Scientist: The target is a bacterial acylphosphatase, and the site is a helical patch on its surface. The binder is a nanobody, numbered sequentially along its chain.

Target: MSRVKLRIRGRVQGVGFRHFARLEAEKYGLVGHTKNRIDGSVEIEVQGDKTSIQSFIGAMHIGPGYAEVGSVEITEIEENPYEKTFRVIF

Starting nanobody: DVQLQESGGGLVQAGGSLRLSCAASGSIDSMLAVGWWRQAPGKEREFVARILALGDIDLADSVKGRFTISIDSAENTLALQMNRLKPEDTAVYYCFAVLNRIYWGQGTQVTVSS

Computed backbone of the complex, before any changes:
């Protein structure tokens, strides 16, 4: 079990990115959340099995059909054992 | 850095088949994702197929049932088997791999004549 924070930059807001992230997270049984940042980036916290997180990170680099992902920054963060779902915020 | 080299492109008649290959300088089994995009003349690039680290495969709706993506671990290559090709499949096909970022090949031309 691990938890990571992703900061995704590029043409990534207004393109269905957060919905795409939720669908991918649910496919792998991952929990956490995603939100748009004021600076135009998408922030994701995702928690679960390390191998599932790696597949999720791979999918985030690809993005939904017309997104243009410029960078994905990844930071390990402290687990939240009470989180049971993956949510879209705002 | 990851170096990617596509091969197998060419000219084929509608209904025919081609198999594209992509050789990688790093171990394909260690990538977070590998796959194919394409770009037809005058159009935006288009997702074709990918494999994620867990082996999860996704293909674009336009190629489902006709294209198959696979990894040959022994040869360290990614393949795209393209069957029942149509003129609208004409494009430059790029392989990609994700590790610390997304890496692209130089592309291989596929031309499907009617």
């Amino acid at each position: 079990m691990s938890r990571v924070k992703l900061r995704i930059r590029g043409r990534v807001q207004g393109v269905g990115f957060r919905h795409f992230a939720r669908l991918e997270a649910e496919k792998y049984g991952l929990v956490g959340h995603t939100k748009n940042r004021i600076d135009g980036s998408v922030e994701i916290e995702v928690q679960g099995d390390k191998t599932s997180i790696q597949s999720f990170i791979g999918a985030m680099h690809i993005g939904p059909g017309y997104a243009e992902v410029g960078s994905v920054e990844i930071t390990e963060i402290e687990e939240n054992p009470y989180e049971k779902t993956f949510r879209v915020i705002f | 850095d990851v170096q990617l080299q596509e091969s197998g492109g060419g000219l084929v008649q509608a209904g025919g088949s081609l198999r594209l290959s992509c050789a990688a300088s790093g171990s394909i089994d260690s990538m977070l994702a590998v796959g194919w995009w394409r770009q037809a003349p005058g159009k935006e690039r288009e997702f074709v197929a990918r494999i994620l680290a867990l082996g999860d495969i996704d293909l674009a709706d336009s190629v489902k049932g006709r294209f198959t993506i696979s990894i040959d671990s022994a040869e360290n290559t990614l393949a795209l088997q393209m069957n029942r090709l149509k003129p609208e499949d004409t494009a430059v096909y790029y392989c990609f791999a994700v590790l610390n970022r997304i890496y692209w090949g130089q592309g291989t031309q596929v031309t499907v004549s009617s």

Colleague: The structures and the effects of every mutation are computed, not measured.

Scientist: The first candidate has L54G and I102L. In CDR2, L54 rests against target Y28, T51, S52 and S55, with a backbone hydrogen bond to S55. In CDR3, I102 grazes target H61. Do these make a weaker binder?

Colleague: No, predicted binding is about unchanged, so the start remains the running best. G54 only brushes target S55, and L102 still grazes H61. The leucine at 54 seems dispensable.

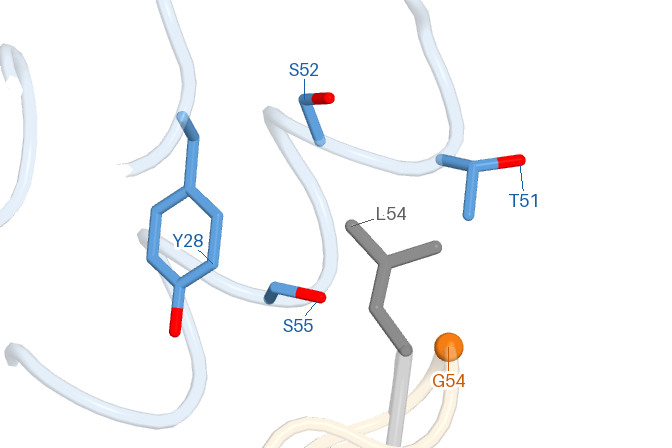
L54G with target Y28, T51, S52 and S55, with the old side chain gray, the new one orange and target residues blue. Only one of the repeated predictions is pictured each time, with dashes for its possible hydrogen bonds; the text goes by what most predictions agree on, which may be fewer bonds.

Scientist: Next come A33L, F96I and V98N. A33 in CDR1 sits on target G58, while F96 and V98 in CDR3 meet target I62 and H61. How is the favourability of binding affected?

Colleague: It falls sharply in the prediction, with no reliable docking. Leucine may crowd the helix, or asparagine may spoil a nonpolar contact.

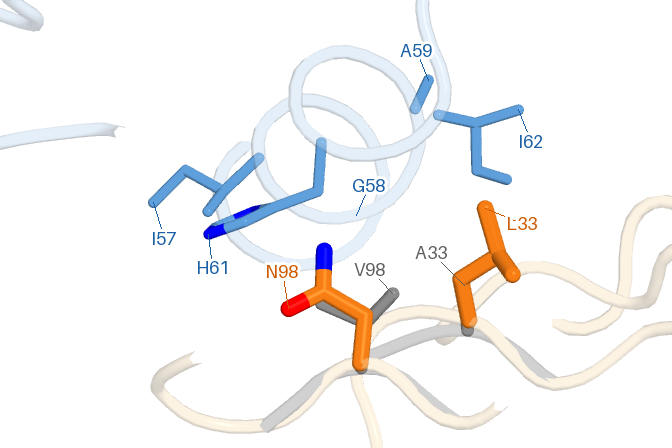
A33L and V98N, overlaid on the earlier pose, near target G58, H61 and I62.

Scientist: Are A53D and F96N predicted to strengthen or weaken binding? A53 in CDR2 skims target S55, and F96 covers target I62.

Colleague: To weaken it greatly, leaving the pose uncertain. A polar amide is probably a poor partner for isoleucine, though the added charge may also hurt.

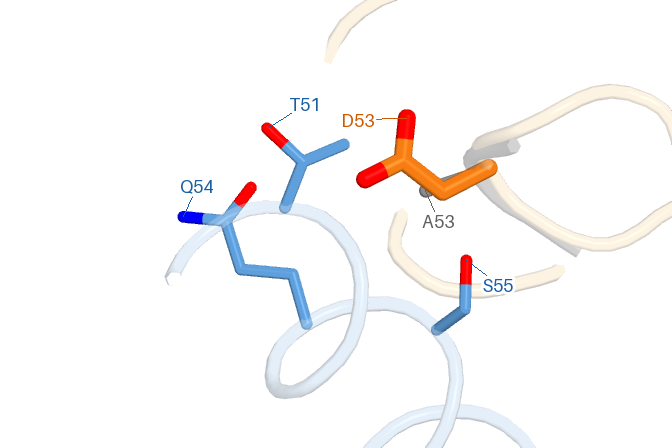
A53D, overlaid on the earlier pose, near target T51, Q54 and S55.

Scientist: L52 in CDR2 lies against target Y28, S55 and A59, L54 beside it, and F96 on target I62. True or false: L52F, L54F and F96Y change binding very little.

Colleague: False; predicted binding deteriorates badly, and no clear pose emerges. All three add bulk, which this surface may not accommodate.

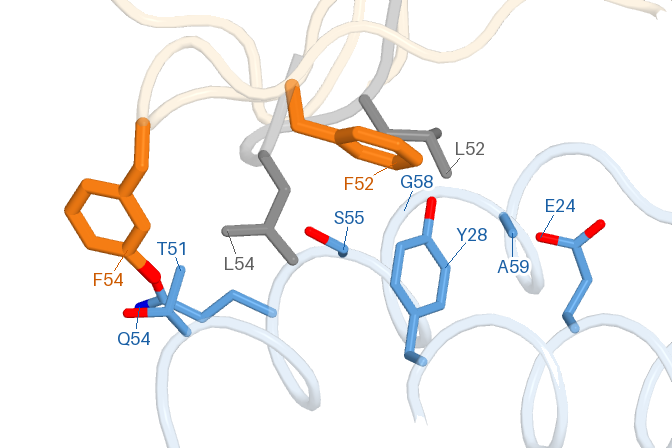
L52F and L54F with target Y28, T51, S55 and A59.

Scientist: D56 in CDR2 forms a salt bridge with target K27, and both hydrogen-bonds to and leans on Y28. Does D56N, with L52S at the leucine on target Y28, S55 and A59, weaken the binder?

Colleague: Yes, it is predicted to be far weaker, without a dependable pose. A charge and a hydrophobic contact go together, and either could matter.

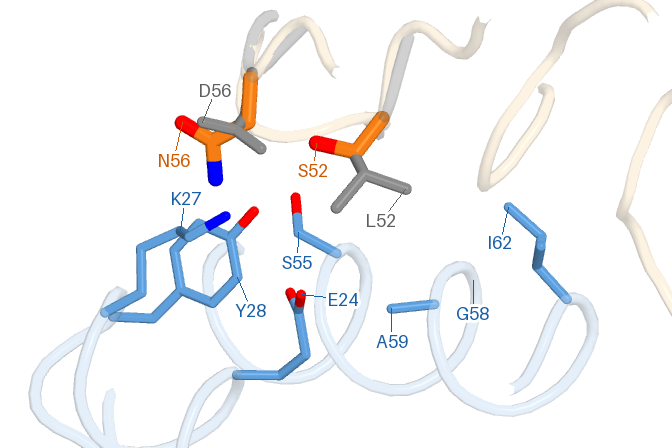
L52S and D56N, overlaid on the earlier pose, near target K27, Y28, S55 and A59.

Scientist: What do A53N and D56S do to favourability? A53 skims target S55, and D56 holds target K27 and Y28.

Colleague: The computed favourability drops steeply, and the placement is uncertain. Serine lacks the acid and has less reach, a plausible cause, though A53N could contribute.

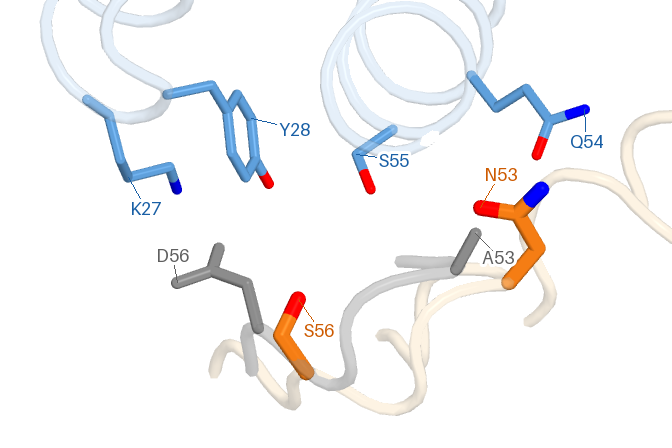
D56S and A53N with target K27, Y28, Q54 and S55.

Scientist: Now L54G with I102M. L54 contacts target Y28, T51, S52 and S55, and I102 grazes target H61. Stronger or weaker?

Colleague: Predicted stronger, and this becomes the running best. G54 keeps the backbone hydrogen bond to target S55, while M102 settles against H61 and I62. Only position 102 differs from the first candidate, so methionine's longer, flexible chain is the likely advantage.

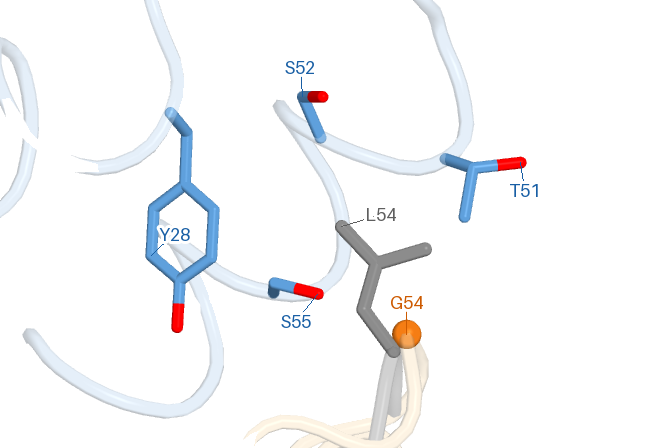
L54G with target Y28, T51, S52 and S55.

Scientist: R50 in CDR2 pairs with target E24 and touches I62, though it sits near the positive K27. F96 also meets I62, and R101 in CDR3 brushes target H61. True or false: R50T, F96L and R101A make little difference.

Colleague: False; modelled binding is much worse, with no trustworthy pose. Losing the salt bridge to target E24 is one suspect among three changes.

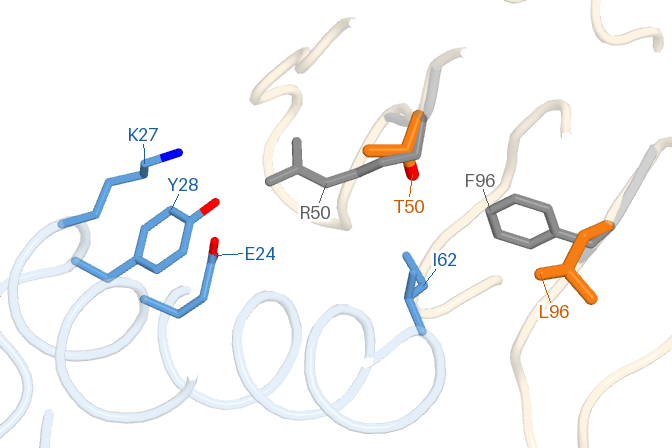
R50T and F96L, overlaid on the earlier pose, near target E24, K27 and I62.

Scientist: Do L52V, A53V and R101N weaken it? L52 contacts target Y28, S55 and A59, A53 skims Q54 and S55, and R101 brushes H61.

Colleague: Yes, severely in the prediction, and the docking is unresolved. Valine at 52 may be too short to reach the helix, but nothing isolates it.

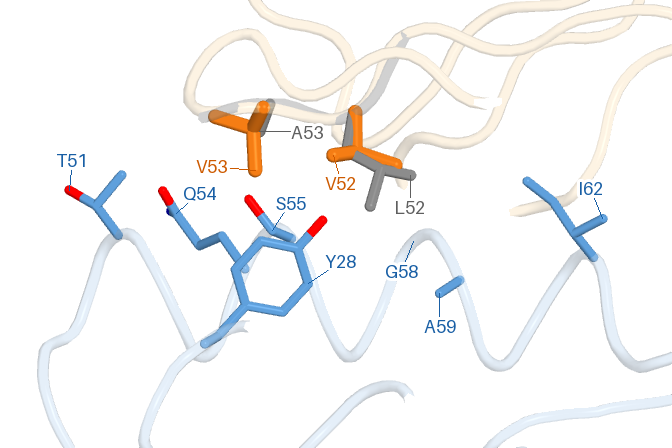
L52V and A53V, overlaid on the earlier pose, near target Y28, Q54, S55 and A59.

Scientist: How does favourability respond to A33T, D56V and R101D? A33 sits on target G58, D56 engages K27 and Y28, and R101 brushes H61.

Colleague: It is predicted to plunge, with no settled pose. Valine cannot make aspartate's polar contacts, and threonine may crowd target G58.

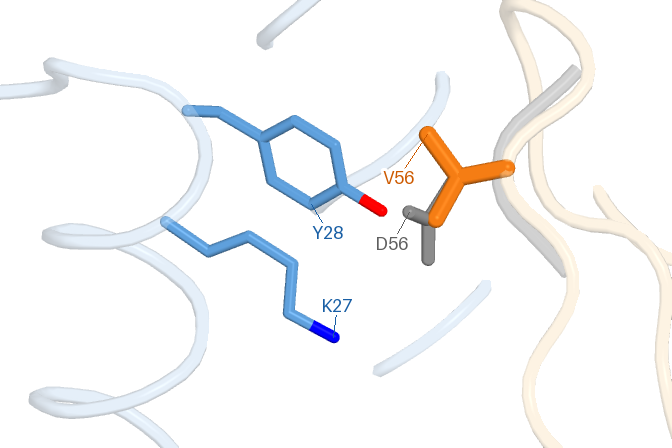
D56V, overlaid on the earlier pose, near target K27 and Y28.

Scientist: Would L52I and G54R strengthen or weaken binding? L52 rests on target Y28, S55 and A59, and G54's backbone bonds to S55.

Colleague: They are predicted to weaken it greatly. I52 keeps target S55 and A59, but neither it nor binder D56 lies against Y28 now. R54 touches target T51 and bonds to S52, giving up the S55 bond. The loop seems to sit differently, and the new contacts evidently don't compensate.

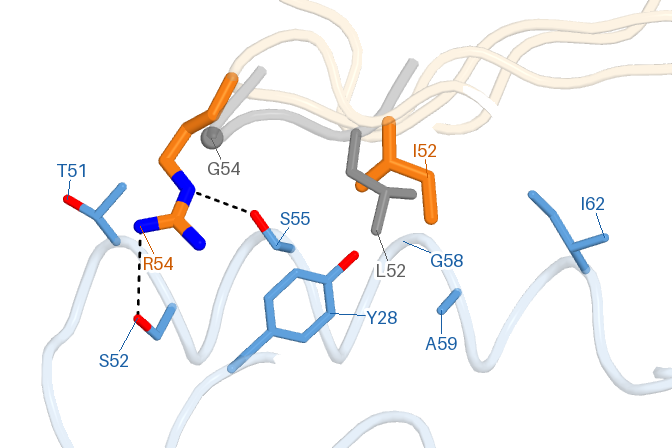
L52I and G54R with target Y28, T51, S52, S55 and A59.

Scientist: True or false: L52Y and A53N hardly matter. L52 meets target Y28, S55 and A59, and A53 skims Q54 and S55.

Colleague: False; predicted binding collapses, and the pose is doubtful. A rigid ring may not fit at 52, although A53N has appeared in another poor candidate.

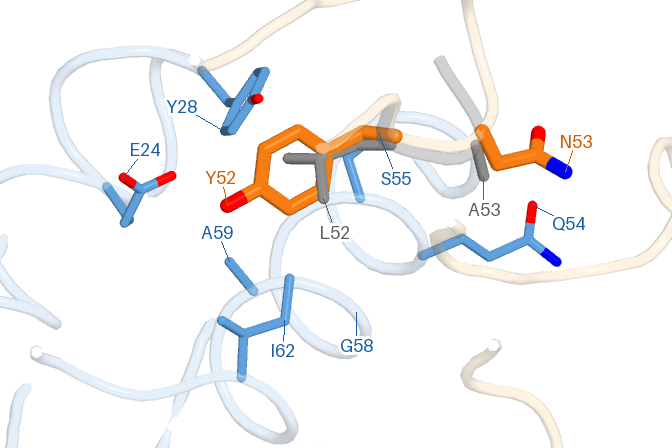
L52Y and A53N, overlaid on the earlier pose, near target Y28, Q54, S55 and A59.

Scientist: Do L52M and F96L make a weaker binder? L52 lies on target Y28, S55 and A59, and F96 on I62.

Colleague: No, a stronger one by prediction, and the new running best. M52 lies along target S55, G58 and A59, and L96 keeps I62. Binder L32 gains target G58, framework W37 gains I62 and A53 gains Q54, while binder A33 leaves G58 and R50 leaves I62. Flexible, nonaromatic chains may let the surfaces fit better, though the two mutations share the credit.

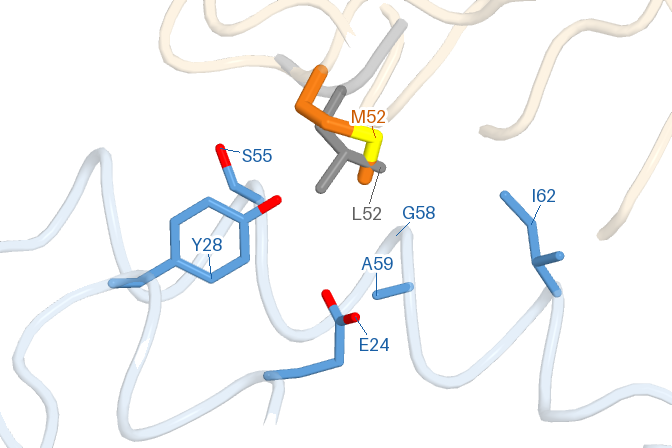
L52M with target Y28, S55, G58 and A59.

Scientist: Binder D58 in CDR2 has a salt bridge to target K27, and L99 in CDR3 grazes H61. How do D58E and L99M affect favourability?

Colleague: It is essentially unaffected in the prediction, so the running best stays. E58 keeps the bridge and M99 remains peripheral. Either acid appears able to reach the flexible lysine.

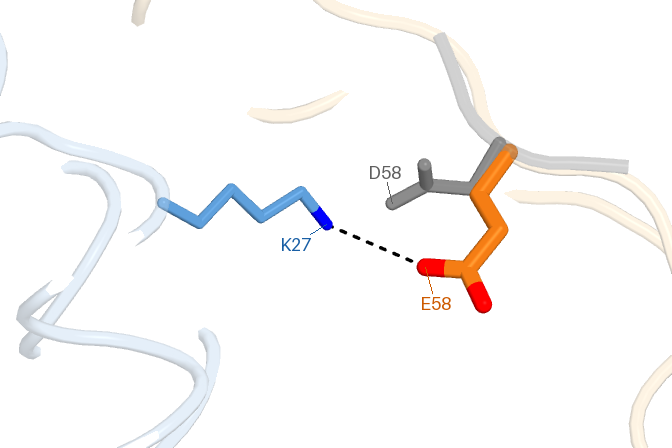
D58E with target K27.

Scientist: And R50E with L99N, stronger or weaker? R50 pairs with target E24 near K27, and L99 grazes H61.

Colleague: Predicted much weaker, with no credible docking. Glutamate might suit target K27, but it would face the negative E24, probably replacing attraction with repulsion. L99N may contribute too.

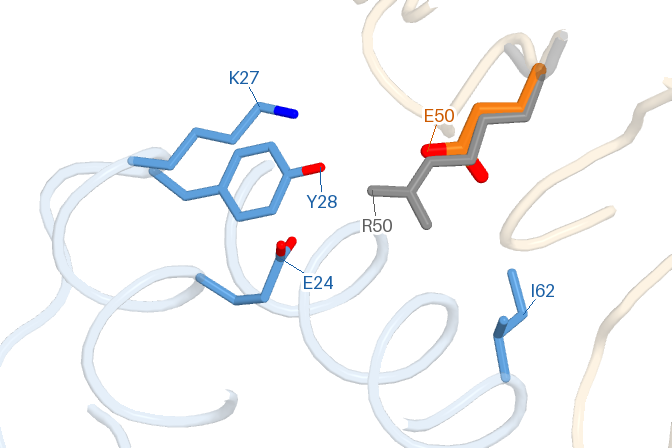
R50E, overlaid on the earlier pose, near target E24 and K27.

Scientist: L96 sits on target I62, and L99 grazes H61. True or false: L96Y and L99F leave binding much as it is.

Colleague: False; it deteriorates heavily in the model. Y96 still meets target I62, but binder V98 loses that contact, and F99 makes no lasting one. The larger ring at 96 may displace its neighbour.

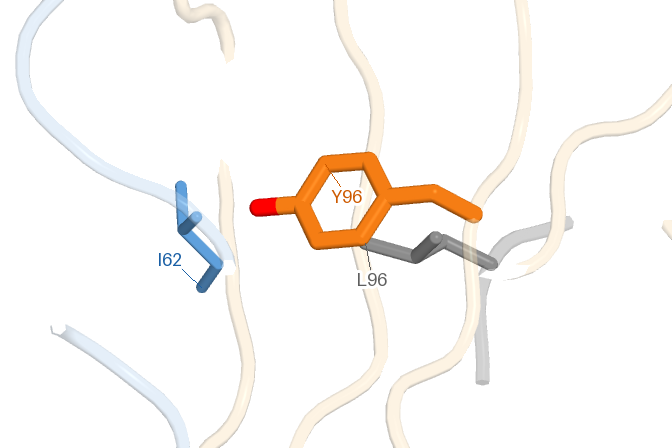
L96Y with target I62.

Scientist: Do M52W and V98H weaken the binder? M52 follows target S55, G58 and A59, and V98 touches H61 and I62.

Colleague: Yes, predicted binding is far weaker, and the pose is unreliable. Both put rings where smaller chains fit, so crowding is plausible.

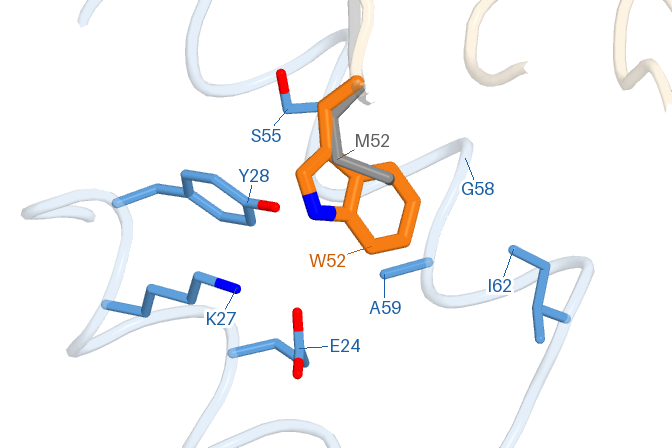
M52W, overlaid on the earlier pose, near target S55, G58 and A59.

Scientist: L32 in CDR1 rests on target Q54, I57 and G58, and L96 on I62. What happens to favourability with L32R and L96I?

Colleague: It goes far down in the prediction, with no convincing pose. Arginine brings charge to a largely nonpolar contact, and isoleucine's branching near the backbone may fit poorly.

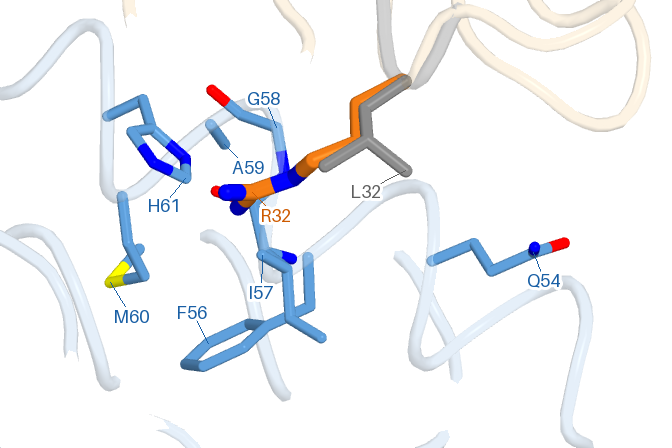
L32R, overlaid on the earlier pose, near target Q54, I57 and G58.

Scientist: Are D29S, A53V and D56E expected to strengthen or weaken binding? D29 in CDR1 has no stable target contact, A53 touches target Q54, and D56 now just leans on Y28.

Colleague: They are expected to strengthen it, giving a new running best. V53 covers target Q54 and S55. E56 keeps Y28 and adds a hydrogen bond to S55, and binder R50 gains one to Y28. S29 stays uninvolved. Slightly larger side chains probably close gaps, though no mutation is isolated.

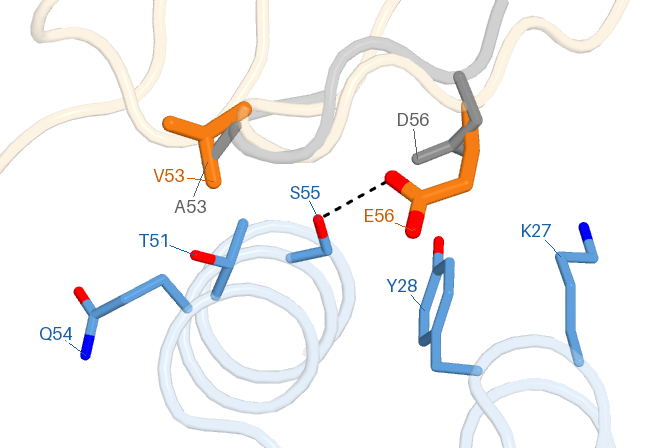
A53V and D56E with target Y28, Q54 and S55.

Scientist: Which design is best overall?

Colleague: That one, carrying D29S, L52M, A53V, L54G, D56E, F96L and I102M. Its interface is modelled confidently, and its predicted binding is far better than the start's.

Final nanobody: DVQLQESGGGLVQAGGSLRLSCAASGSISSMLAVGWWRQAPGKEREFVARIMVGGEIDLADSVKGRFTISIDSAENTLALQMNRLKPEDTAVYYCLAVLNRMYWGQGTQVTVSS

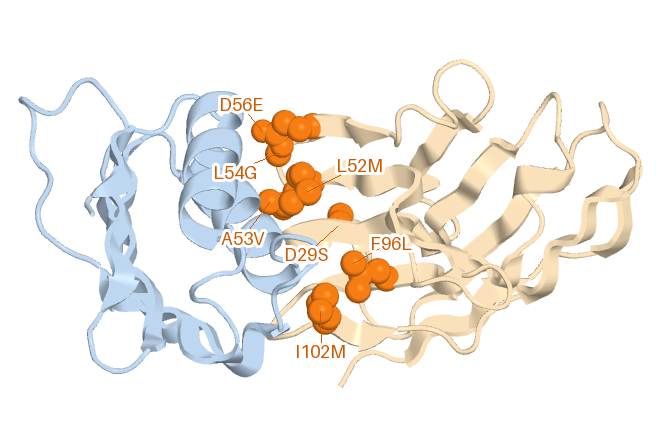
The whole final complex, with the target pale blue, the binder pale orange and side chains that differ from the start as orange spheres.

Scientist: So what does this target want from a binder?

Colleague: The predictions favor nonpolar side chains along its helix. Binder L32 covers target Q54, I57 and G58, M52 lies over S55, G58 and A59, and V53 meets Q54 and S55. Binder W37, L96, V98 and M102 gather around target I62, with the last two also on H61.

They also favor matched polar partners: arginine at binder 50 for target E24 and Y28, an acid at 58 for K27, and glutamate at 56 for Y28 and S55. Glycine suffices at binder 54, where the backbone bonds to target S55.

They disfavor rings or shortened chains at binder 52, tyrosine or isoleucine at 96, polar replacements at 32 and 98, and loss of the charges at 50 or 56. Those warnings all come from combined mutations, so each is tentative: F96L and A53V both appear in poor candidates, yet belong to the best design.